Refining a minibinder against an SMI1 / KNR4 family protein

The target was an SMI1 / KNR4 family protein from Roseibium.

Target sequence: MVSIKRWSKEASASKIEEFQQKIGAELPADYVDFLATYNGASFPLDAGFEDEVNEASWPVMMLYHISNTEADLTDDKYTGRFMGWNVLNNTEEMRGQFHLPNGYLCIGRAHEHALIILEISSGALYYFVEQEIENVEDFKEKMVLMANSFSKYWGGLVDEYPIY

Starting binder sequence: MTRKEKFLKELKEEKEEMKEELKNLVNEPIDKDLKIKLYKVIFLKVMNAAYRNKVKVDFDEAADYAQEFFEEMIEYLKKLKQ

The predicted pose of the binder on its target:
Amino acid sequence: MVSIKRWSKEASASKIEEFQQKIGAELPADYVDFLATYNGASFPLDAGFEDEVNEASWPVMMLYHISNTEADLTDDKYTGRFMGWNVLNNTEEMRGQFHLPNGYLCIGRAHEHALIILEISSGALYYFVEQEIENVEDFKEKMVLMANSFSKYWGGLVDEYPIY
Amino acid sequence: MTRKEKFLKELKEEKEEMKEELKNLVNEPIDKDLKIKLYKVIFLKVMNAAYRNKVKVDFDEAADYAQEFFEEMIEYLKKLKQ
């Protein structure tokens, strides 16, 4: 298990239900467990997911929270500074900028210009490098499948990249 | 220069570049939405600068760098509006 730094309060059942109402869908149970336990996480600089199928390592900087008020974040003197790193805000930005389809969420990011995408219905996680996208079909073609479930992704996170 | 010195130099350059960009926001209110968006951009600049220069900066350290940067940019923008 990779080292993890939390920066948000765990999401209550009522907060998760509220979020699901906003998105019009139920989240995968394993991702709900992440929200209920961590609800936002940061990782060491060299953290990533080791993908044995593609023989690749996918960097990760952070996974977003679903908190929408400062009171839901961890106490420190910089309250509110991480409000913008929430799932809904970043998903809406991707819908406008990259034609992210309904049924997908932007749940995190890597360093530089890469984003981590969850497909709600399947629980699959994808890696997307920011680029010009013309339409939904183009977006779907540019995503790379990392893992078939959040649990597989989460369990495969490591502190160091494998060298190929 | 050391890796940390390169990182700090890159942040200084990012601050100067952002000051030029802030001139385009003089007529915009400094509200909660602007602050959230600005902080996001600044935090990414800090994290990516650390990544590019191979400086280990954890999230709390990055947030401290970003907060200082953010406060400087907000103060600069307020001065531009005066």

All structures and outcomes here were predicted by computation, and none was measured.

1. The first candidate changed binder Tyr39 to Phe, Lys40 to Leu and Tyr51 to Asn. On the target, Tyr39 had touched Arg81 and Phe82, and Tyr51 had touched Leu45, His111 and Glu112. Lys40 had lain along target Gly84 and Trp85, with a hydrogen bond to Asn90 and a salt bridge to Glu93. The set was predicted to destabilize the complex greatly. No reliable pose emerged, though leucine could not have supplied the lysine's polar bonds.

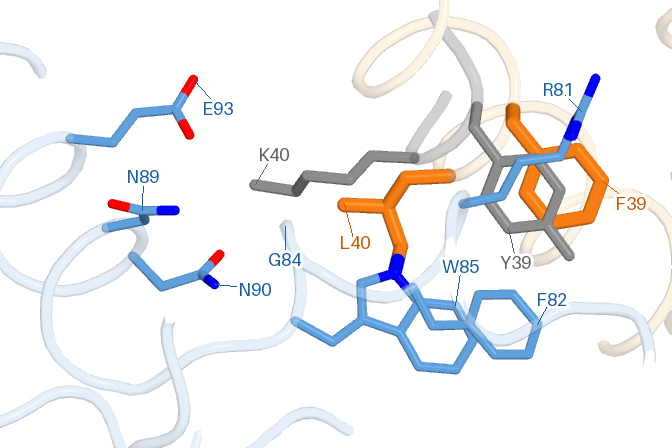
Lys40 to Leu and Tyr39 to Phe, with old side chains gray, new ones orange, and target residues including Arg81, Trp85 and Glu93 blue. Throughout, dashed lines are the polar contacts of just the one model drawn; some don't hold up in repeat predictions, and the text doesn't count them.

2. Working again from the start, this candidate changed Tyr51 to Leu, Ala63 to Leu and Gln67 to Met. Tyr51 had rested on the target's Leu45 patch, Ala63 on its Phe82 and Gln67 on its Tyr78. The predicted effect was destabilizing. Leu51 traded target Leu45 for Ile163, Leu63 reached Tyr78 and Phe82, and Met67 met Arg81. Binder Tyr39 and Phe43 lost target Phe82, perhaps through crowding by the larger Leu63.

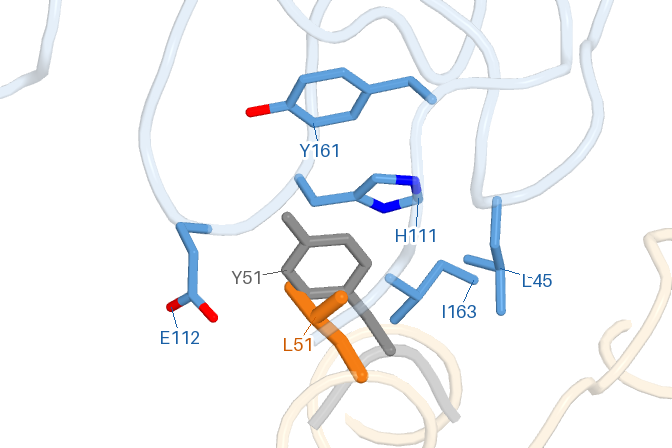
Tyr51 to Leu beside target Leu45, His111, Glu112 and Ile163.

3. Next came Tyr39 to Arg, Lys40 to Ala and Leu44 to Ile, all in the binder's second helix. The first two had engaged the target around Arg81 and Trp85, while Leu44 had touched its Met61, Trp85 and Arg109. Together they were predicted to destabilize the complex. Arg39 put a positive charge beside target Arg81, Ala40 lacked the lysine's polar bonds, and Ile44 lost target Trp85. Repulsion and lost bonding probably both contributed.

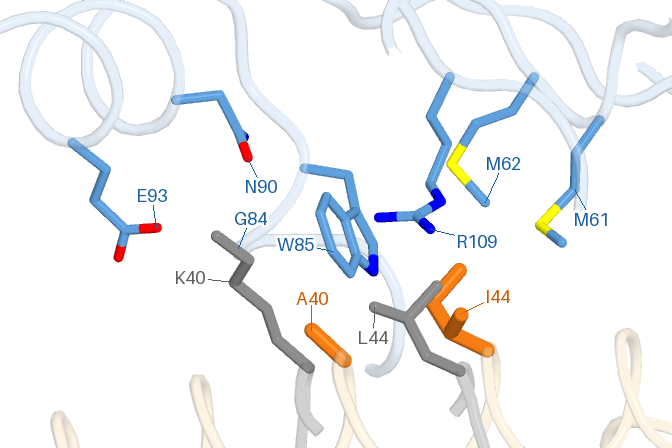
Leu44 to Ile and Lys40 to Ala near target Met61, Trp85, Glu93 and Arg109.

4. Phe43 to Met was paired with Tyr51 to Leu. Phe43 had nestled among target Met62, Phe82 and Trp85, and Tyr51 among Leu45, His111 and Glu112. The prediction was a less stable complex. Met43 retained only target Trp85, and Leu51 touched His111 and Tyr164. A flexible methionine may have filled the hydrophobic patch less well than a ring.

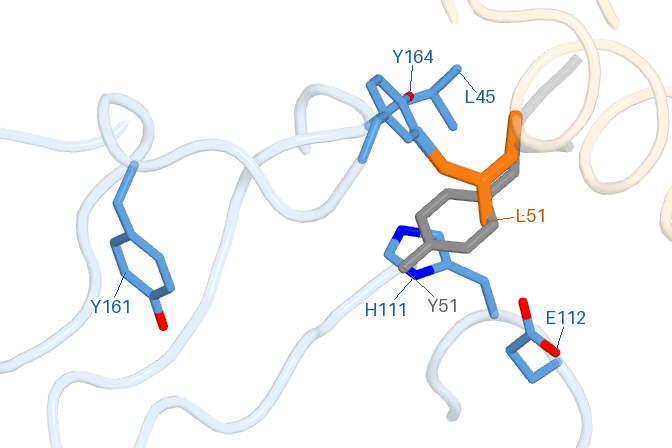
Tyr51 to Leu with target Leu45, His111 and Tyr164.

5. This candidate combined Lys40 to Ala, Ala63 to Ser and Asp64 to Glu. Lys40 had bonded to target Asn90 and Glu93, Ala63 had touched Phe82, and Asp64 had grazed Tyr78 and Arg81. Destabilization was predicted. Ala40 kept only target Trp85, Ser63 made faint contact, and Glu64 found no lasting partner. Removing the lysine's bonds was the likeliest cost.

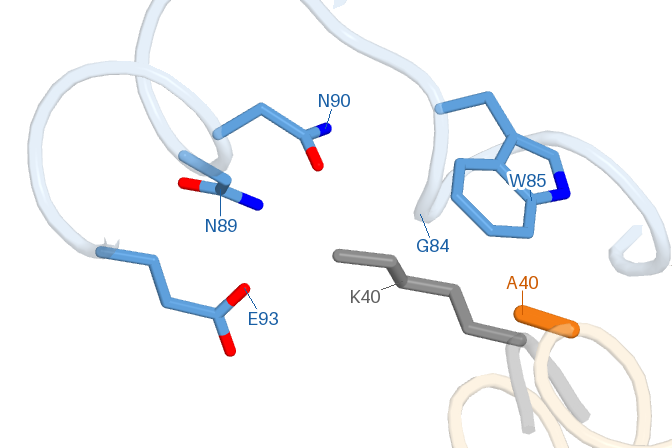
Lys40 to Ala opposite target Trp85, Asn90 and Glu93.

6. Arg52 to Ala came with Phe59 to Ile. Arg52 had formed a salt bridge with target Glu112, and Phe59, in the third helix, had touched target Trp7, Ser42 and Phe82. Predicted stability hardly changed, and the start remained the running best. Ile59 kept those neighbours and added target Lys5, while Ala52 made no steady contact, suggesting that the Glu112 bridge was dispensable.

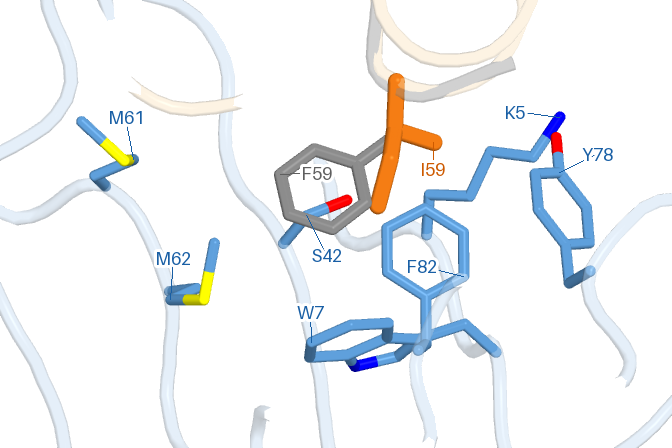
Phe59 to Ile among target Lys5, Trp7, Ser42 and Phe82.

7. The next replacements were Phe43 to Tyr, Lys54 to Arg and Ala63 to Ser. Phe43 had touched target Met62, Phe82 and Trp85, Ala63 had touched Phe82, and Lys54, in a binder loop, had lacked a steady partner. The set was predicted to stabilize the complex and became the running best. Arg54 formed a salt bridge with target Asp46 and touched Ile163, Tyr43 kept Met62 and Trp85, and Ser63 met Arg81. Binder Tyr51 also gained a hydrogen bond to target Tyr161. Arginine's longer reach plausibly helped, although no replacement was tested alone.

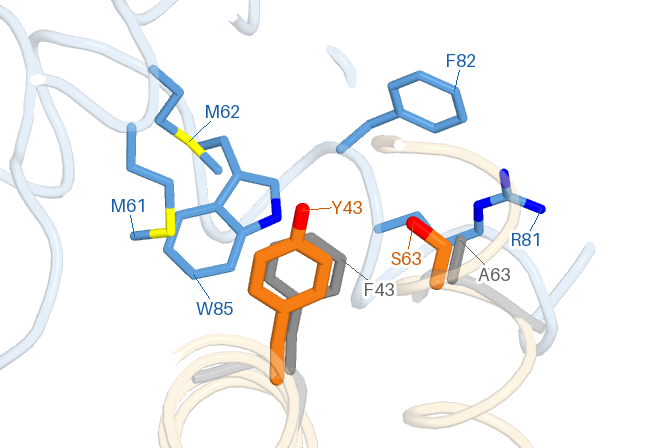
Phe43 to Tyr and Ala63 to Ser near target Met62, Arg81, Phe82 and Trp85.

8. On that new background came Leu44 to Ile and Arg52 to Lys. Leu44 had leaned on target Trp85 and Arg109, and Arg52 had paired with Glu112. The complex was predicted to be about as stable as before, and neither replacement was kept. Ile44 preserved the leucine's contacts, while Lys52 lost the salt bridge, again implying that it mattered little.

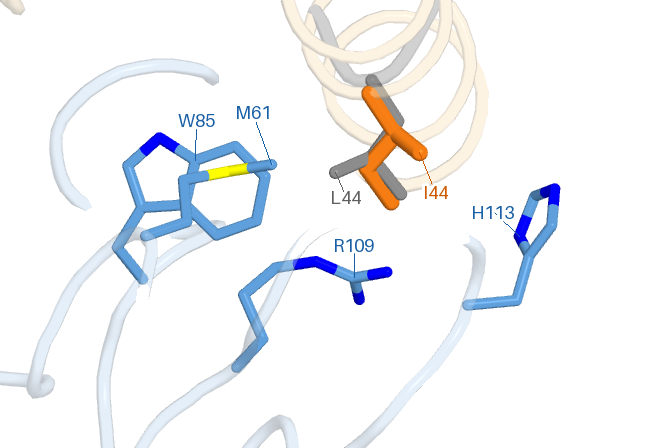
Leu44 to Ile beside target Met61, Trp85 and Arg109.

9. This candidate changed Ile36 to Leu, Lys40 to His and Lys56 to Leu. Ile36 had touched target Met83, Lys40 had bonded to Asn90 and Glu93, and Lys56 had brushed Leu45. A large destabilization was predicted. Both leucines kept the old contacts. His40 hydrogen-bonded to the backbone of target Gly84 but lost Asn90 and Glu93, probably because histidine is shorter and mostly uncharged. The bridge from binder Arg54 to target Asp46 also disappeared.

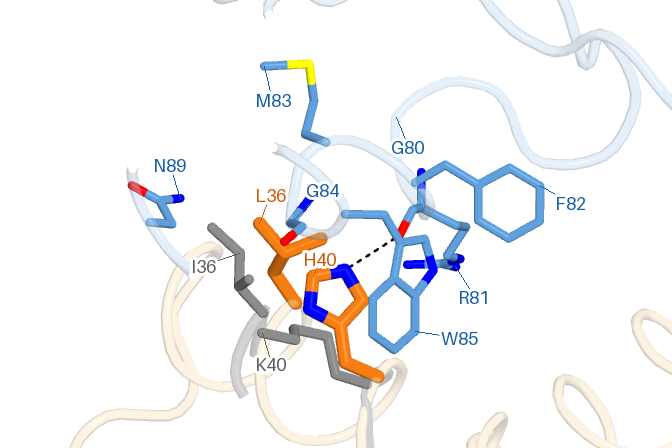
Lys40 to His and Ile36 to Leu along target Met83, Gly84 and Trp85.

10. Tyr43 to His, Phe59 to Trp and Gln67 to Ala followed. On the target, Tyr43 had touched Met62 and Trp85, Phe59 had touched Trp7, Ser42 and Trp85, and Gln67 had grazed Lys77. The predicted effect was roughly neutral, so the running best stood. His43 met target Phe82 and hydrogen-bonded to Trp85, while Trp59 covered Lys5, Trp7, Ser42 and Phe82. Both positions apparently accepted other rings.

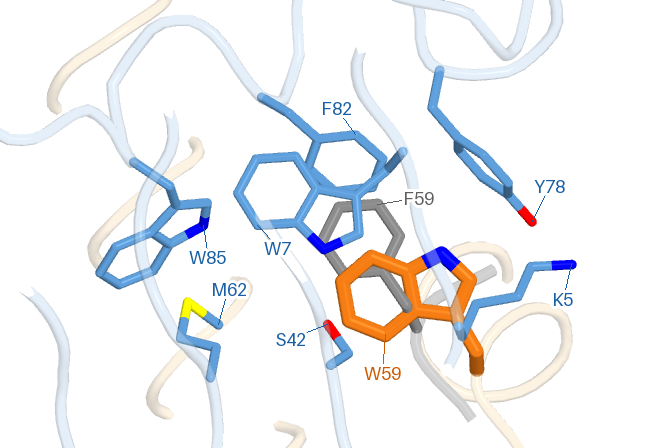
Phe59 to Trp among target Lys5, Trp7, Ser42 and Phe82.

11. Here Tyr43 to Ser joined Asn48 to Lys and Gln67 to Gly. Tyr43 had lain against target Met62 and Trp85, Asn48 had hydrogen-bonded to the Glu112 backbone, and Gln67 had skimmed Lys77. These were predicted to destabilize the complex severely. The pose was too uncertain to interpret, but serine may have left a hydrophobic gap, and glycine tends to weaken helices.

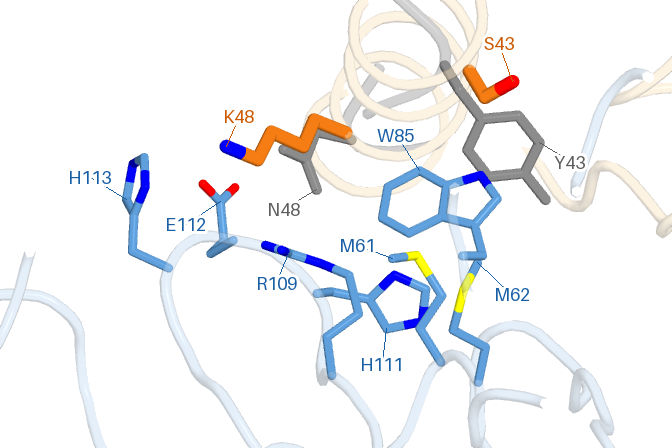
Asn48 to Lys and Tyr43 to Ser with target Met62, Trp85 and Glu112.

12. Leu44 to Asp was tried with Tyr51 to Leu. Leu44 had touched target Trp85 and Arg109, while Tyr51 had touched Leu45 and His111 and bonded to Tyr161. Predicted stability stayed about level, and the pair was not retained. Asp44 formed a salt bridge with target Arg109, as did binder Lys35 with target Asp76. These may have offset the loss of bonds to target Tyr161 and Glu112. Leu51 also held on to target Leu45 this time.

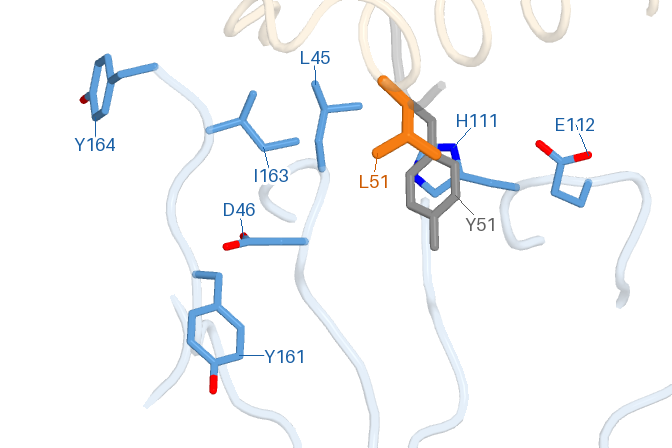
Tyr51 to Leu near target Leu45, His111 and Tyr161.

13. This candidate changed Glu10 to Gln in the binder's first helix, Glu28 to Ile in a loop and Tyr76 to Glu in the third helix. None had contacted the target steadily. The trio was predicted to stabilize the complex and entered the running best. The new residues made no steady contact either, so the interface did not explain the gain.

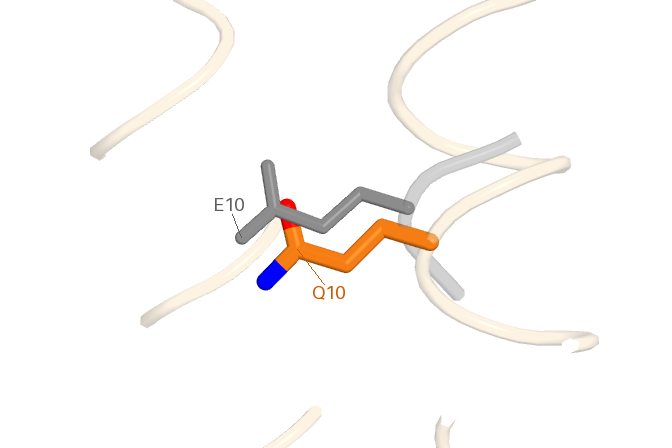
Glu10 to Gln, with no target residue close enough to draw.

14. The updated binder received Tyr39 to His and Lys40 to Leu. Tyr39 had rested on target Gly80 and Arg81, and Lys40 had reached past Gly84 and Trp85 to Asn90 and Glu93. The complex was predicted to be far less stable. No trustworthy pose was found, as in the first candidate, suggesting that these neighbouring residues helped anchor the binder.

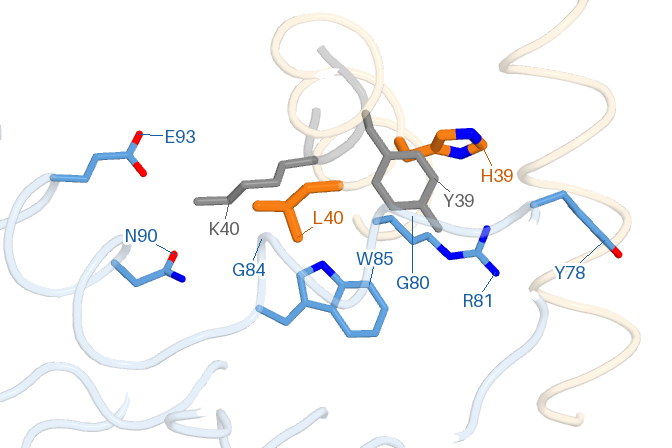
Lys40 to Leu and Tyr39 to His with target Arg81, Trp85, Asn90 and Glu93.

15. Tyr39 to Val, Arg52 to Ala and Phe59 to Leu came together. Tyr39 had touched target Gly80 and Arg81, Arg52 had paired with Glu112, and Phe59 had contacted Trp7, Ser42, Met62, Arg81 and Trp85. Predicted stability fell sharply. Val39 kept only target Arg81, Ala52 brushed Tyr164, and Leu59 lay against the target's Lys5, Ser42 and Phe43. Binder Arg54 lost its salt bridge. Since Ala52 had been tolerated earlier, losing the rings was the likelier cause.

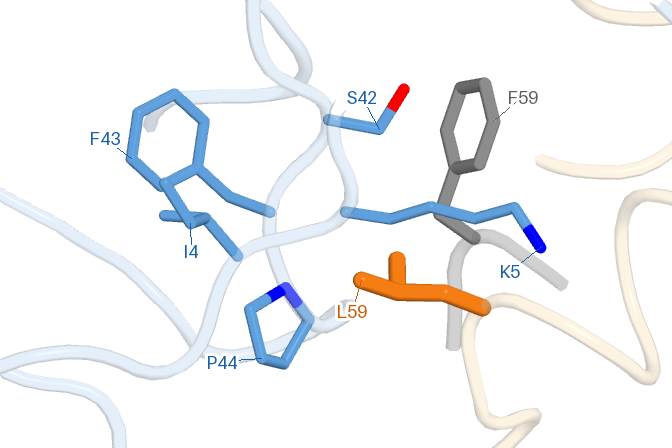
Phe59 to Leu near target Lys5, Ser42 and Phe43, with the old binder laid onto the new pose.

16. Tyr39 to Asn was combined with Arg54 to Ile. The tyrosine had covered target Gly80 and Arg81, and the arginine had paired with target Asp46. The two were predicted to destabilize the complex strongly. Asn39 touched only target Arg81, Ile54 met Tyr164, and binder Tyr43 and Phe59 both lost target Trp85. Poorer packing and the missing salt bridge could each have contributed.

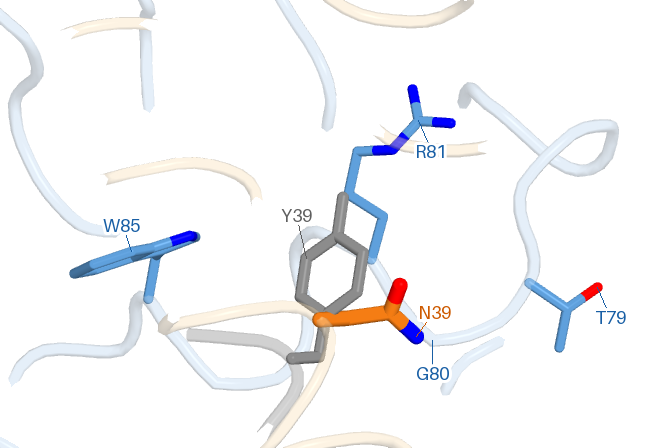
Tyr39 to Asn beside target Gly80, Arg81 and Trp85.

17. This candidate changed Asn48 to Asp and Ala50 to Leu. Asn48 had bonded to the backbone of target Glu112, and Ala50 had grazed Leu45. Little change in stability was predicted, leaving the running best in place. Asp48 lost its contact and Leu50 remained peripheral. The pose shifted, bringing binder Tyr39 and Tyr43 onto target Phe82, which may have compensated.

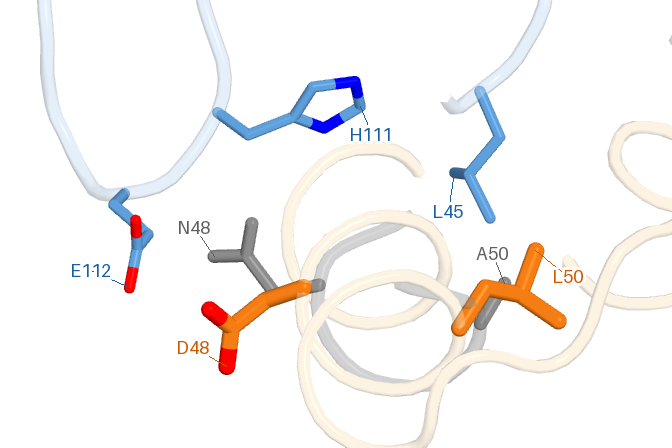
Asn48 to Asp and Ala50 to Leu near target Leu45, His111 and Glu112.

18. Ala49 to Leu was paired with Tyr51 to Arg. Ala49 had lacked a steady partner, while Tyr51 had touched target Leu45, His111 and Glu112 and hydrogen-bonded to Tyr161. The pair was predicted to stabilize the complex and was kept. Arg51 preserved those contacts except Glu112, and Leu49 stayed off the interface. Binder Lys32 gained target Thr79, and binder Gln67 bonded to the backbone of target Lys77. Arginine's long stem and polar tip apparently stood in for tyrosine, but either replacement could have produced the gain.

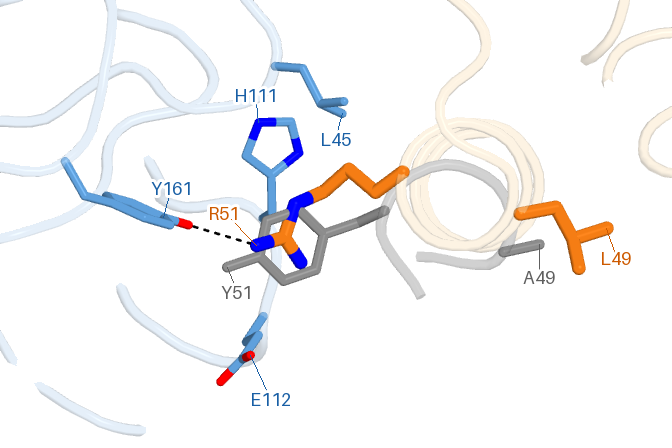
Tyr51 to Arg and Ala49 to Leu with target Leu45, His111, Glu112 and Tyr161.

That candidate was the overall best, with a complex predicted to be far more stable than the starting one. It carried Glu10 to Gln, Glu28 to Ile, Phe43 to Tyr, Ala49 to Leu, Tyr51 to Arg, Lys54 to Arg, Ala63 to Ser and Tyr76 to Glu.

Final binder sequence: MTRKEKFLKQLKEEKEEMKEELKNLVNIPIDKDLKIKLYKVIYLKVMNLARRNRVKVDFDEASDYAQEFFEEMIEELKKLKQ

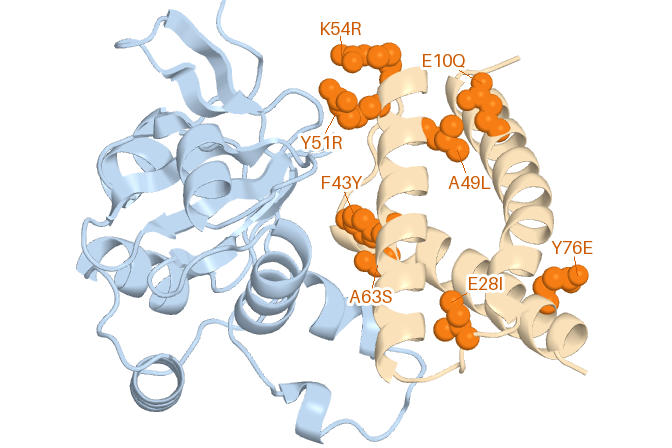
The final complex, with the target pale blue, the binder pale orange and side chains that differ from the start as orange spheres.

The predictions favored a binder anchored by its second helix, with Tyr39 against target Gly80, Arg81 and Trp85, and a long, positive Lys40 reaching target Asn90 and Glu93. Every candidate that replaced either fared worse, though always with other replacements present. Binder position 43 did best with a ring beside target Trp85, and position 59 with a bulky hydrophobic side chain that stayed against target Trp7.

Around this core, the favored design paired binder Arg54 with target Asp46, Lys35 with target Asp76, and Asp58 and Asp60 with target Lys5. Binder position 51 suited a long side chain able to touch target Leu45 and His111 and hydrogen-bond to Tyr161. Binder positions 44, 48 and 52 appeared more forgiving, and replacements outside the interface also mattered. The predictions argued against shortening or neutralizing Lys40, replacing Tyr39 with a smaller or positive residue, removing the ring at position 43, and giving up the salt bridge to target Asp46.